# Shaping a nanobody against TonB

The target is TonB from Burkholderiales, possibly a single domain of this protein, which supplies energy for transport across the bacterial outer membrane. Its site spans strand residues, nearby loops and a segment near the N-terminus.

Target sequence: MTEGQVQYVRQPTPAFPSISRRLGESGKVVVGIYFSADGFAKRVVLQQSSGFDRLDKAALDAAITAQVTPIRRPGANAETMYLLAAPFNFVLN

Starting nanobody (VHH): QVQLVESGGGVVQPGRSLRLSCAASGSVSSIVDMGWYRQAPGKQRELVASIMISSGVTNYADSVKGRFTISRDNSKNTMYLQMNSLKPEDTAVYYCYADVPIGELGLFLIVNRYWGQGTQVTVSS

All structures and binding effects here are computed, and none has been measured. Numbering runs sequentially along each chain, without an antibody scheme. Substitutions are always in the binder, and each trial is compared with the working design, the best so far.

At the start, binder CDR3 runs alongside a target strand, with L109 and V111 making backbone hydrogen bonds to target L83 and M81. Binder D33 in CDR1 forms a salt bridge with target R43, and binder M52 in CDR2 rests on target V45.

## CDR3 and CDR2 along the target's strands

Trial 1. What does T58A+L107P do? Binder T58 in CDR2 has no steady contact, and L107 in CDR3 only grazes target L83 and L84.

Prediction: The pair scores above the start and becomes the working design. P107 packs against target V6 and L84, binder F108 gains target I71, and A58 makes no lasting contact. Proline may stiffen the loop in a useful shape, but neither substitution is tested alone.

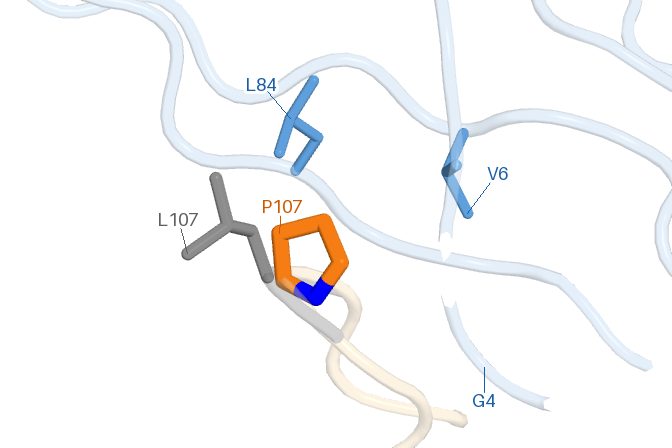
L107P near target G4, V6 and L84, with the old side chain gray, the new one orange and target residues blue. Here and below, any dashes link polar atoms that lie close in one sampled model; a bond that most other predictions lack is treated as absent in the text.

Trial 2. Binder L105 in CDR3 brushes target I71 and Y82. How does the polar L105N fare?

Prediction: It scores about level and is not kept. N105 hydrogen-bonds to the backbone of target R72, perhaps gaining no more than it pays to shed water.

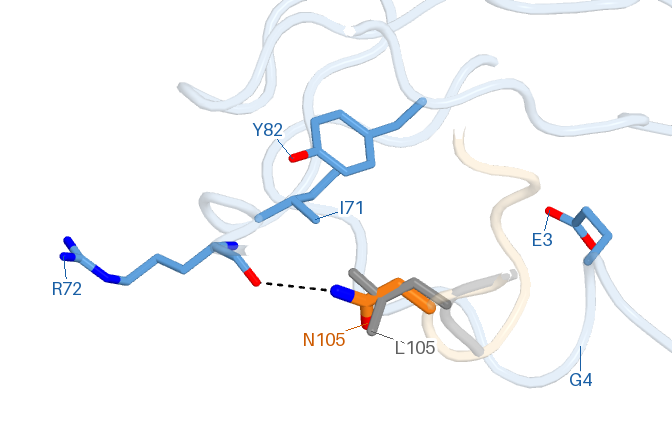
L105N near target I71, R72 and Y82.

Trial 3. What follows from S50V, where the CDR2 serine makes only glancing contact with target R43 and V45?

Prediction: The variant comes out ahead and is carried forward. V50 packs on target V45, whose nonpolar side chain probably suits another valine better than a hydroxyl.

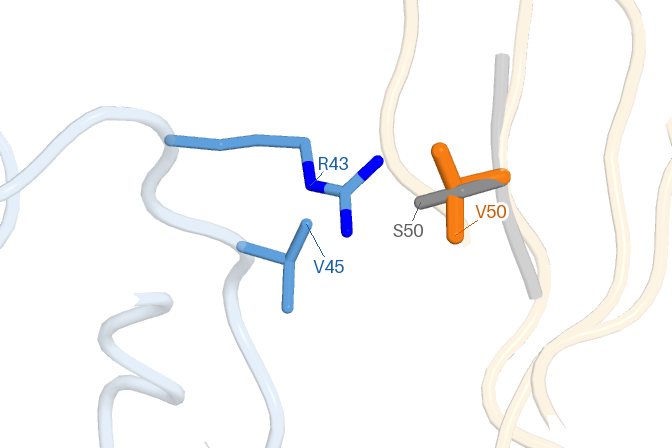
S50V beside target R43 and V45.

Trial 4. Binder N59 in CDR2 packs on target V45 and L46 and hydrogen-bonds to the L46 backbone, while binder V111 lies against target Y34 and M81. What about N59I+V111I?

Prediction: This scores far below the working design and is dropped. I111 keeps its contacts and adds target L83, but I59 has no steady partner, and binder V50 and V57 lose their packing on target V45 and Q47, respectively. A loosened CDR2 is the likelier cause, although the pair leaves that unproven.

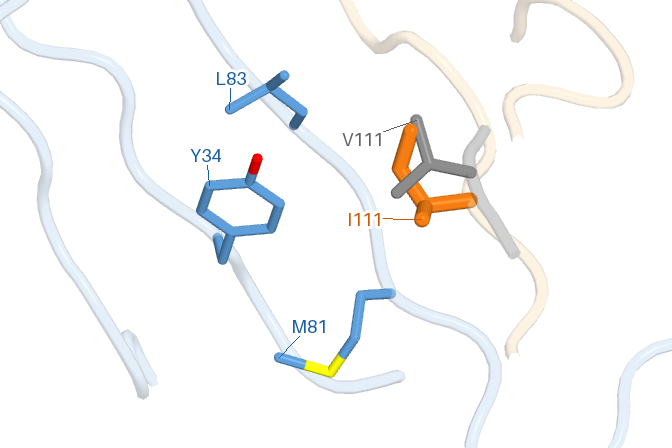
V111I among target Y34, M81 and L83.

## The CDR3 flanks and the patch around target V45

Trial 5. Binder N112 in CDR3 hydrogen-bonds to target T80. What happens with N112G, which removes the side chain?

Prediction: The result is essentially a tie, so N112 stays. Glycine makes no steady contact, suggesting that the hydrogen bond adds little.

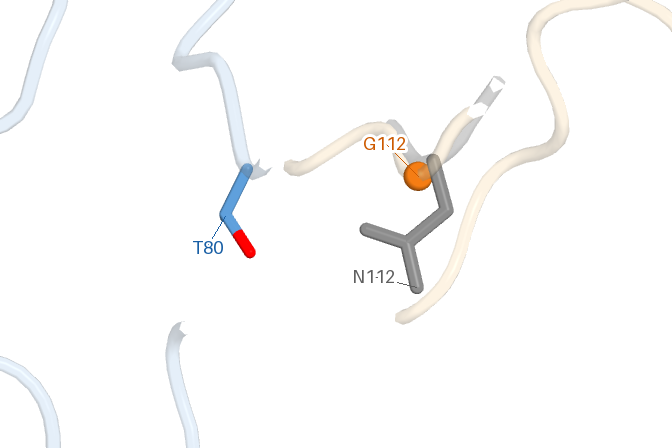
N112G next to target T80.

Trial 6. Binder P101 in CDR3 has no lasting contact with the target. Does P101N matter?

Prediction: It comes out ahead and joins the working design. N101 has no steady contact either, so contacts do not explain the gain. Removing proline's backbone constraint might help the loop settle.

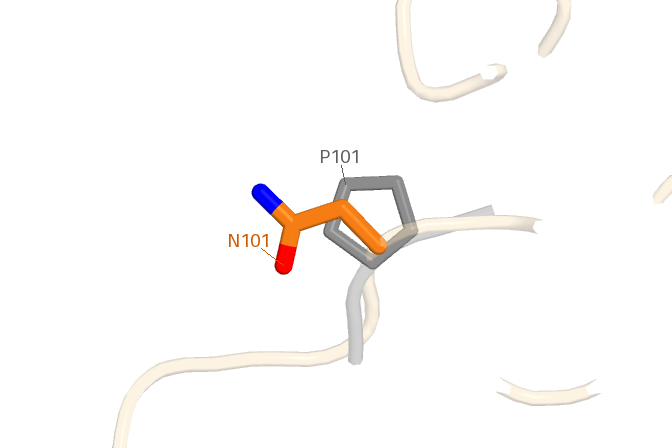
P101N, with no target residue close enough to draw.

Trial 7. Binder V50 packs on target V45, close to the positively charged target R43. How does V50D compare?

Prediction: Aspartate scores below valine, which is retained. D50 forms a salt bridge with target R43 in place of the packing, and binder N59 also loses target V45. Binder V111 shifts from packing on target M81 to L83. The salt bridge probably cannot repay the cost of placing a charge against a nonpolar patch.

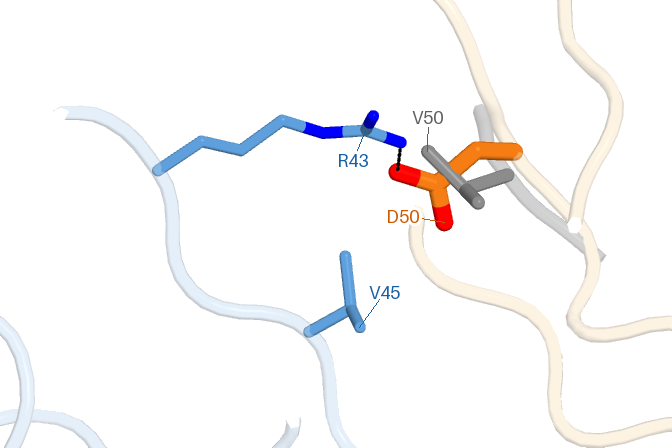
V50D beside target R43 and V45.

Trial 8. Binder V57 in CDR2 rests on target L46 and Q47, and binder F108 in CDR3 nestles among target F35, V68, I71, Y82 and L84. What does V57N+F108L do?

Prediction: The pair falls behind and is set aside. N57 only skims target L46, Q47 and Q48, and binder N59 loses target V45. L108 keeps target Y82 and L84 and touches V6, but gives up F35, V68 and I71. Both substitutions thin the packing, so either could be responsible.

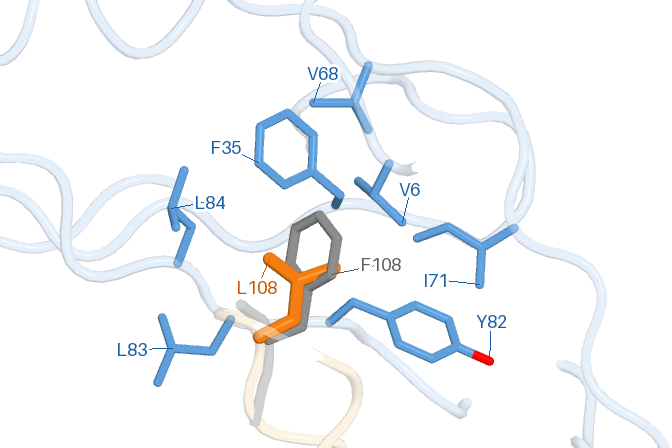
F108L among target V6, F35, V68, I71, Y82 and L84.

## The CDR3 strand and CDR1

Trial 9. What if N112D puts a charge where binder N112 hydrogen-bonds to target T80?

Prediction: The two score alike, and asparagine stays. D112 preserves the bond, and the position appears indifferent to the added charge.

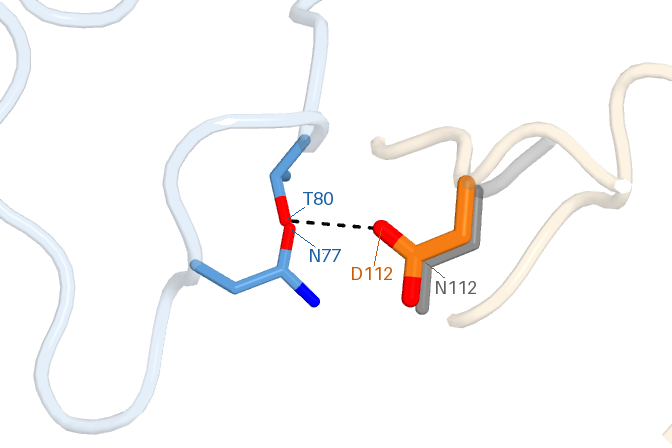
N112D near target N77 and T80.

Trial 10. How does F108L fare alone, replacing the ring held by target F35, V68, I71, Y82 and L84?

Prediction: It comes out even and is not adopted. L108 packs on target V6, Y82 and L84, while binder P107 loses target Q5 and V6. A smaller hydrophobic side chain seems sufficient, which points toward V57N, or its combination with F108L, as the trouble in trial 8.

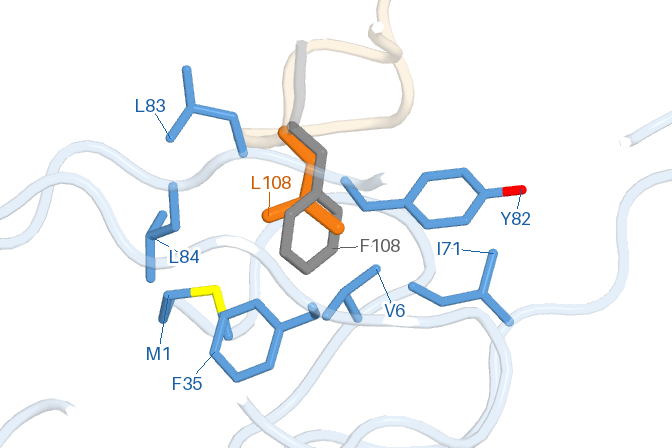
F108L near target V6, F35, I71, Y82 and L84.

Trial 11. Binder D33 hydrogen-bonds to target Y34 and pairs with target R43, while binder L109 meets target L83 through both backbone and side chain. What is the effect of D33E+L109F?

Prediction: The variant scores below the working design and is discarded. E33 keeps both interactions and adds packing on target Y34, which binder D99 now also contacts. F109 keeps the backbone bond but loses the packing, and binder V111 slides from target M81 toward L83. The larger side chains may disturb the fit, but their effects cannot be separated.

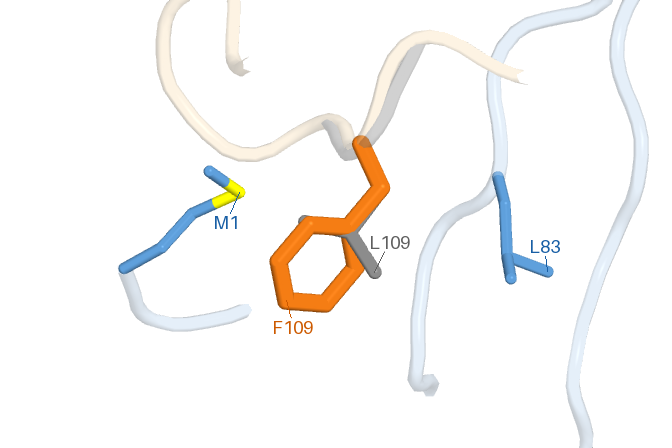
L109F near target M1 and L83.

Trial 12. What does L109R do to a residue that packs on target L83 and bonds to its backbone?

Prediction: Little changes in the outcome, and leucine remains. R109 holds only the backbone bond, which may be what matters here. Lost packing at this position is therefore unlikely to explain trial 11 by itself.

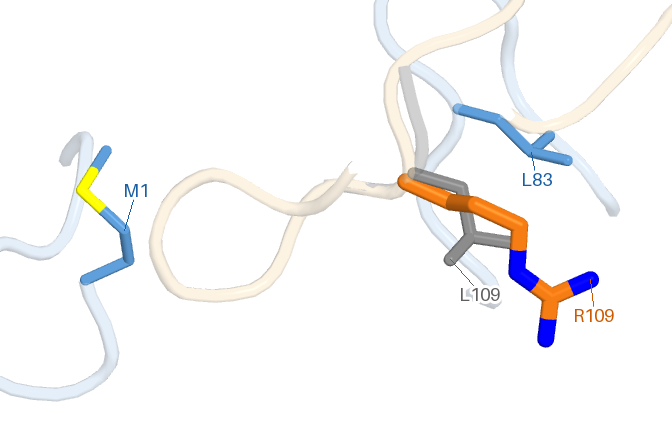
L109R near target M1 and L83.

## The CDR2 edge and the sides of CDR3

Trial 13. Binder S55 in CDR2 hydrogen-bonds to the backbone of target Q47. How does S55L compare?

Prediction: It scores on a par with serine, which stays. L55 packs on target Q47, while binder V57 loses target L46. The new packing may roughly offset what is given up.

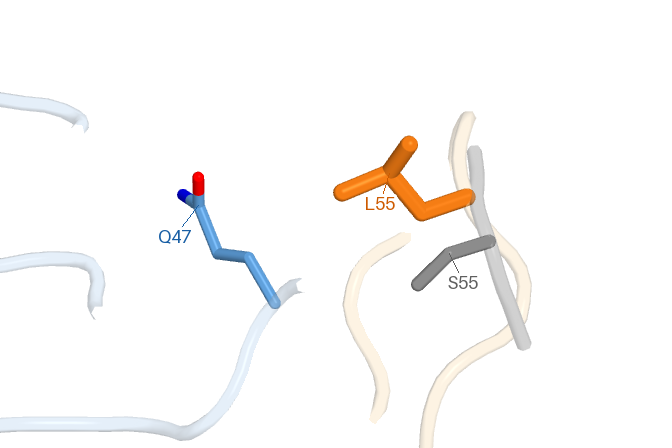
S55L beside target Q47.

Trial 14. Binder N59 packs on target V45 and L46 and bonds to the L46 backbone. What does N59K bring?

Prediction: Lysine comes out behind and is not kept. K59 finds no steady contact, and binder V50 and V57 lose target V45 and Q47, as in trial 4. This single substitution suggests that asparagine's short amide anchors the surrounding CDR2 packing.

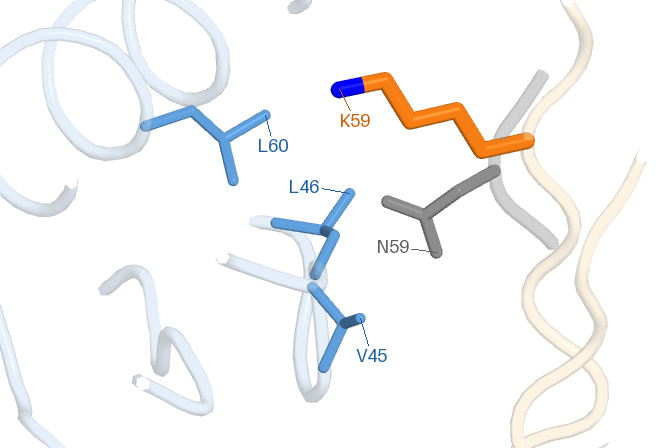
N59K near target V45, L46 and L60.

Trial 15. Does N112S, shortening the binder side chain that bonds to target T80, make a difference?

Prediction: The outcome is level, leaving the working design unchanged. S112 loses the bond and just brushes target E79. As with glycine, the bond looks dispensable.

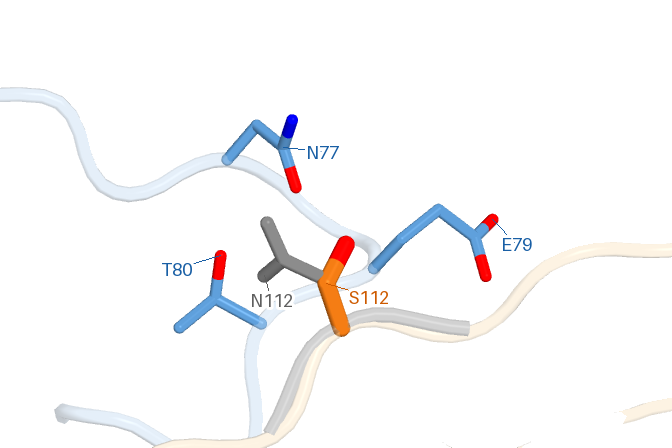
N112S near target N77, E79 and T80.

Trial 16. Binder V111 packs on target Y34 and M81 and bonds to the M81 backbone. What about V111L?

Prediction: Leucine scores about the same, so valine stays. L111 keeps the backbone bond and target Y34, trading packing on M81 for L83. There seems to be room for a slightly larger aliphatic side chain.

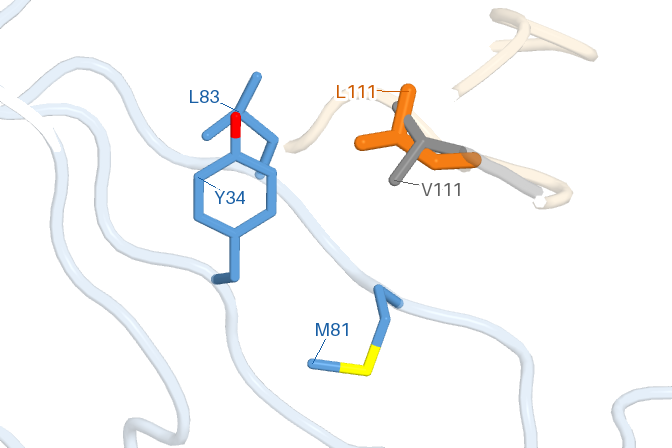
V111L among target Y34, M81 and L83.

Trial 17. How does F108L+N112D fare, changing both the binder ring in the target's hydrophobic pocket and the amide bonded to target T80?

Prediction: The combination ties and is not carried forward. L108 packs on target V6, Y82 and L84, and D112 keeps the T80 bond. Each is neutral alone, and together they show no extra effect.

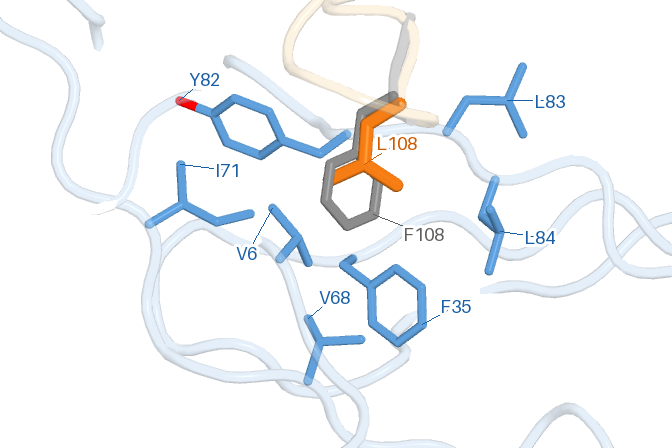
F108L among target V6, F35, V68, I71, Y82 and L84.

Trial 18. Binder G106 in CDR3 scarcely reaches target M1. What happens with G106Y?

Prediction: It comes out neither ahead nor behind, and glycine remains. Y106 packs on target M1 and Q5 and hydrogen-bonds to Q5, while binder P107 loses Q5. Contacts with a possibly mobile chain end may be worth little.

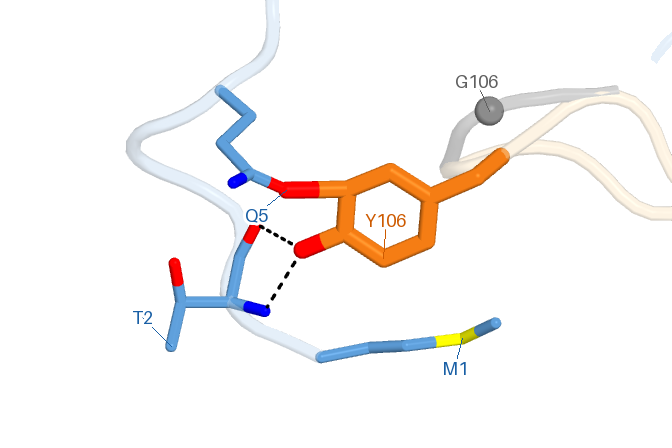
G106Y near target M1, T2 and Q5.

Trial 19. Binder V50 and N59 both pack on target V45, and N59 also touches and hydrogen-bonds to target L46. What does V50D+N59V do?

Prediction: The pair scores below the working design and is dropped. D50 pairs with target R43, V59 merely grazes target L46, and binder V57 loses target Q47. V50D is unfavorable alone, so valine's share is unknown, though it cannot form asparagine's side-chain hydrogen bond.

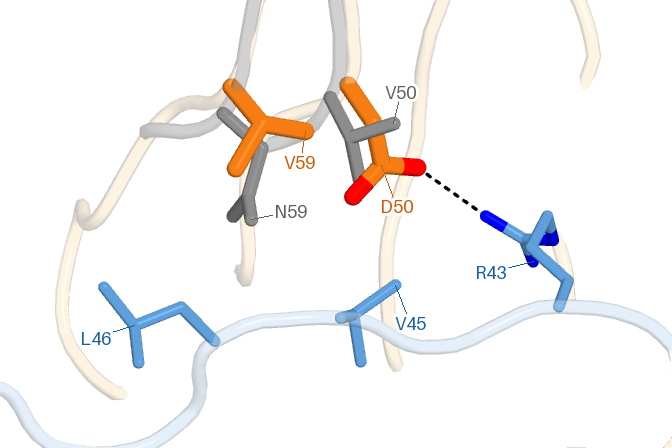
V50D+N59V near target R43, V45 and L46.

## The whole interface

The best design carries S50V+T58A+P101N+L107P. It scores far above the start in the prediction, with a confidently modelled interface.

Final nanobody: QVQLVESGGGVVQPGRSLRLSCAASGSVSSIVDMGWYRQAPGKQRELVAVIMISSGVANYADSVKGRFTISRDNSKNTMYLQMNSLKPEDTAVYYCYADVNIGELGPFLIVNRYWGQGTQVTVSS

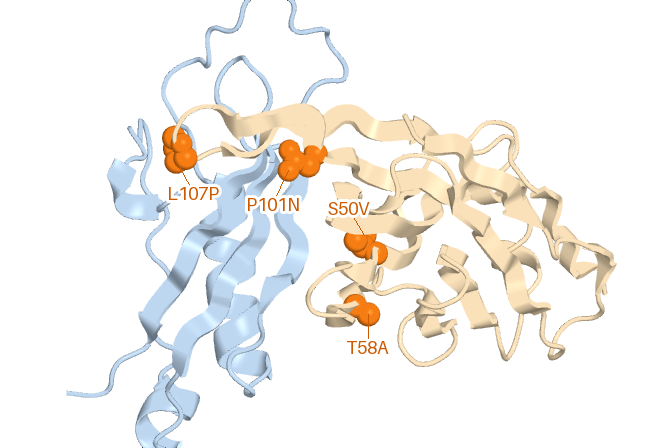
The final complex, with the target pale blue, the binder pale orange and side chains that differ from the start as orange spheres.

The predictions favor a CDR3 whose backbone pairs with target M81 and L83. Binder position 108 suits phenylalanine or leucine against target Y82 and L84, and position 111 suits valine or leucine against target Y34. Asparagine is favored over proline at binder position 101, while P107 and A58 are supported only as a pair. Binder D33 and D99 form salt bridges with target R43, though their contributions are not isolated. Binder positions 55, 105, 106 and 112 tolerate the substitutions tried without gain, and 109 accepts arginine.

The clearest predicted preferences lie in CDR2, against target V45, L46 and Q47: a small nonpolar side chain at binder position 50, asparagine at 59 to reach the target backbone, and probably valine at 57. The predictions argue against putting aspartate at 50 for the sake of a salt bridge, replacing N59, or enlarging binder residues 33 and 109 together.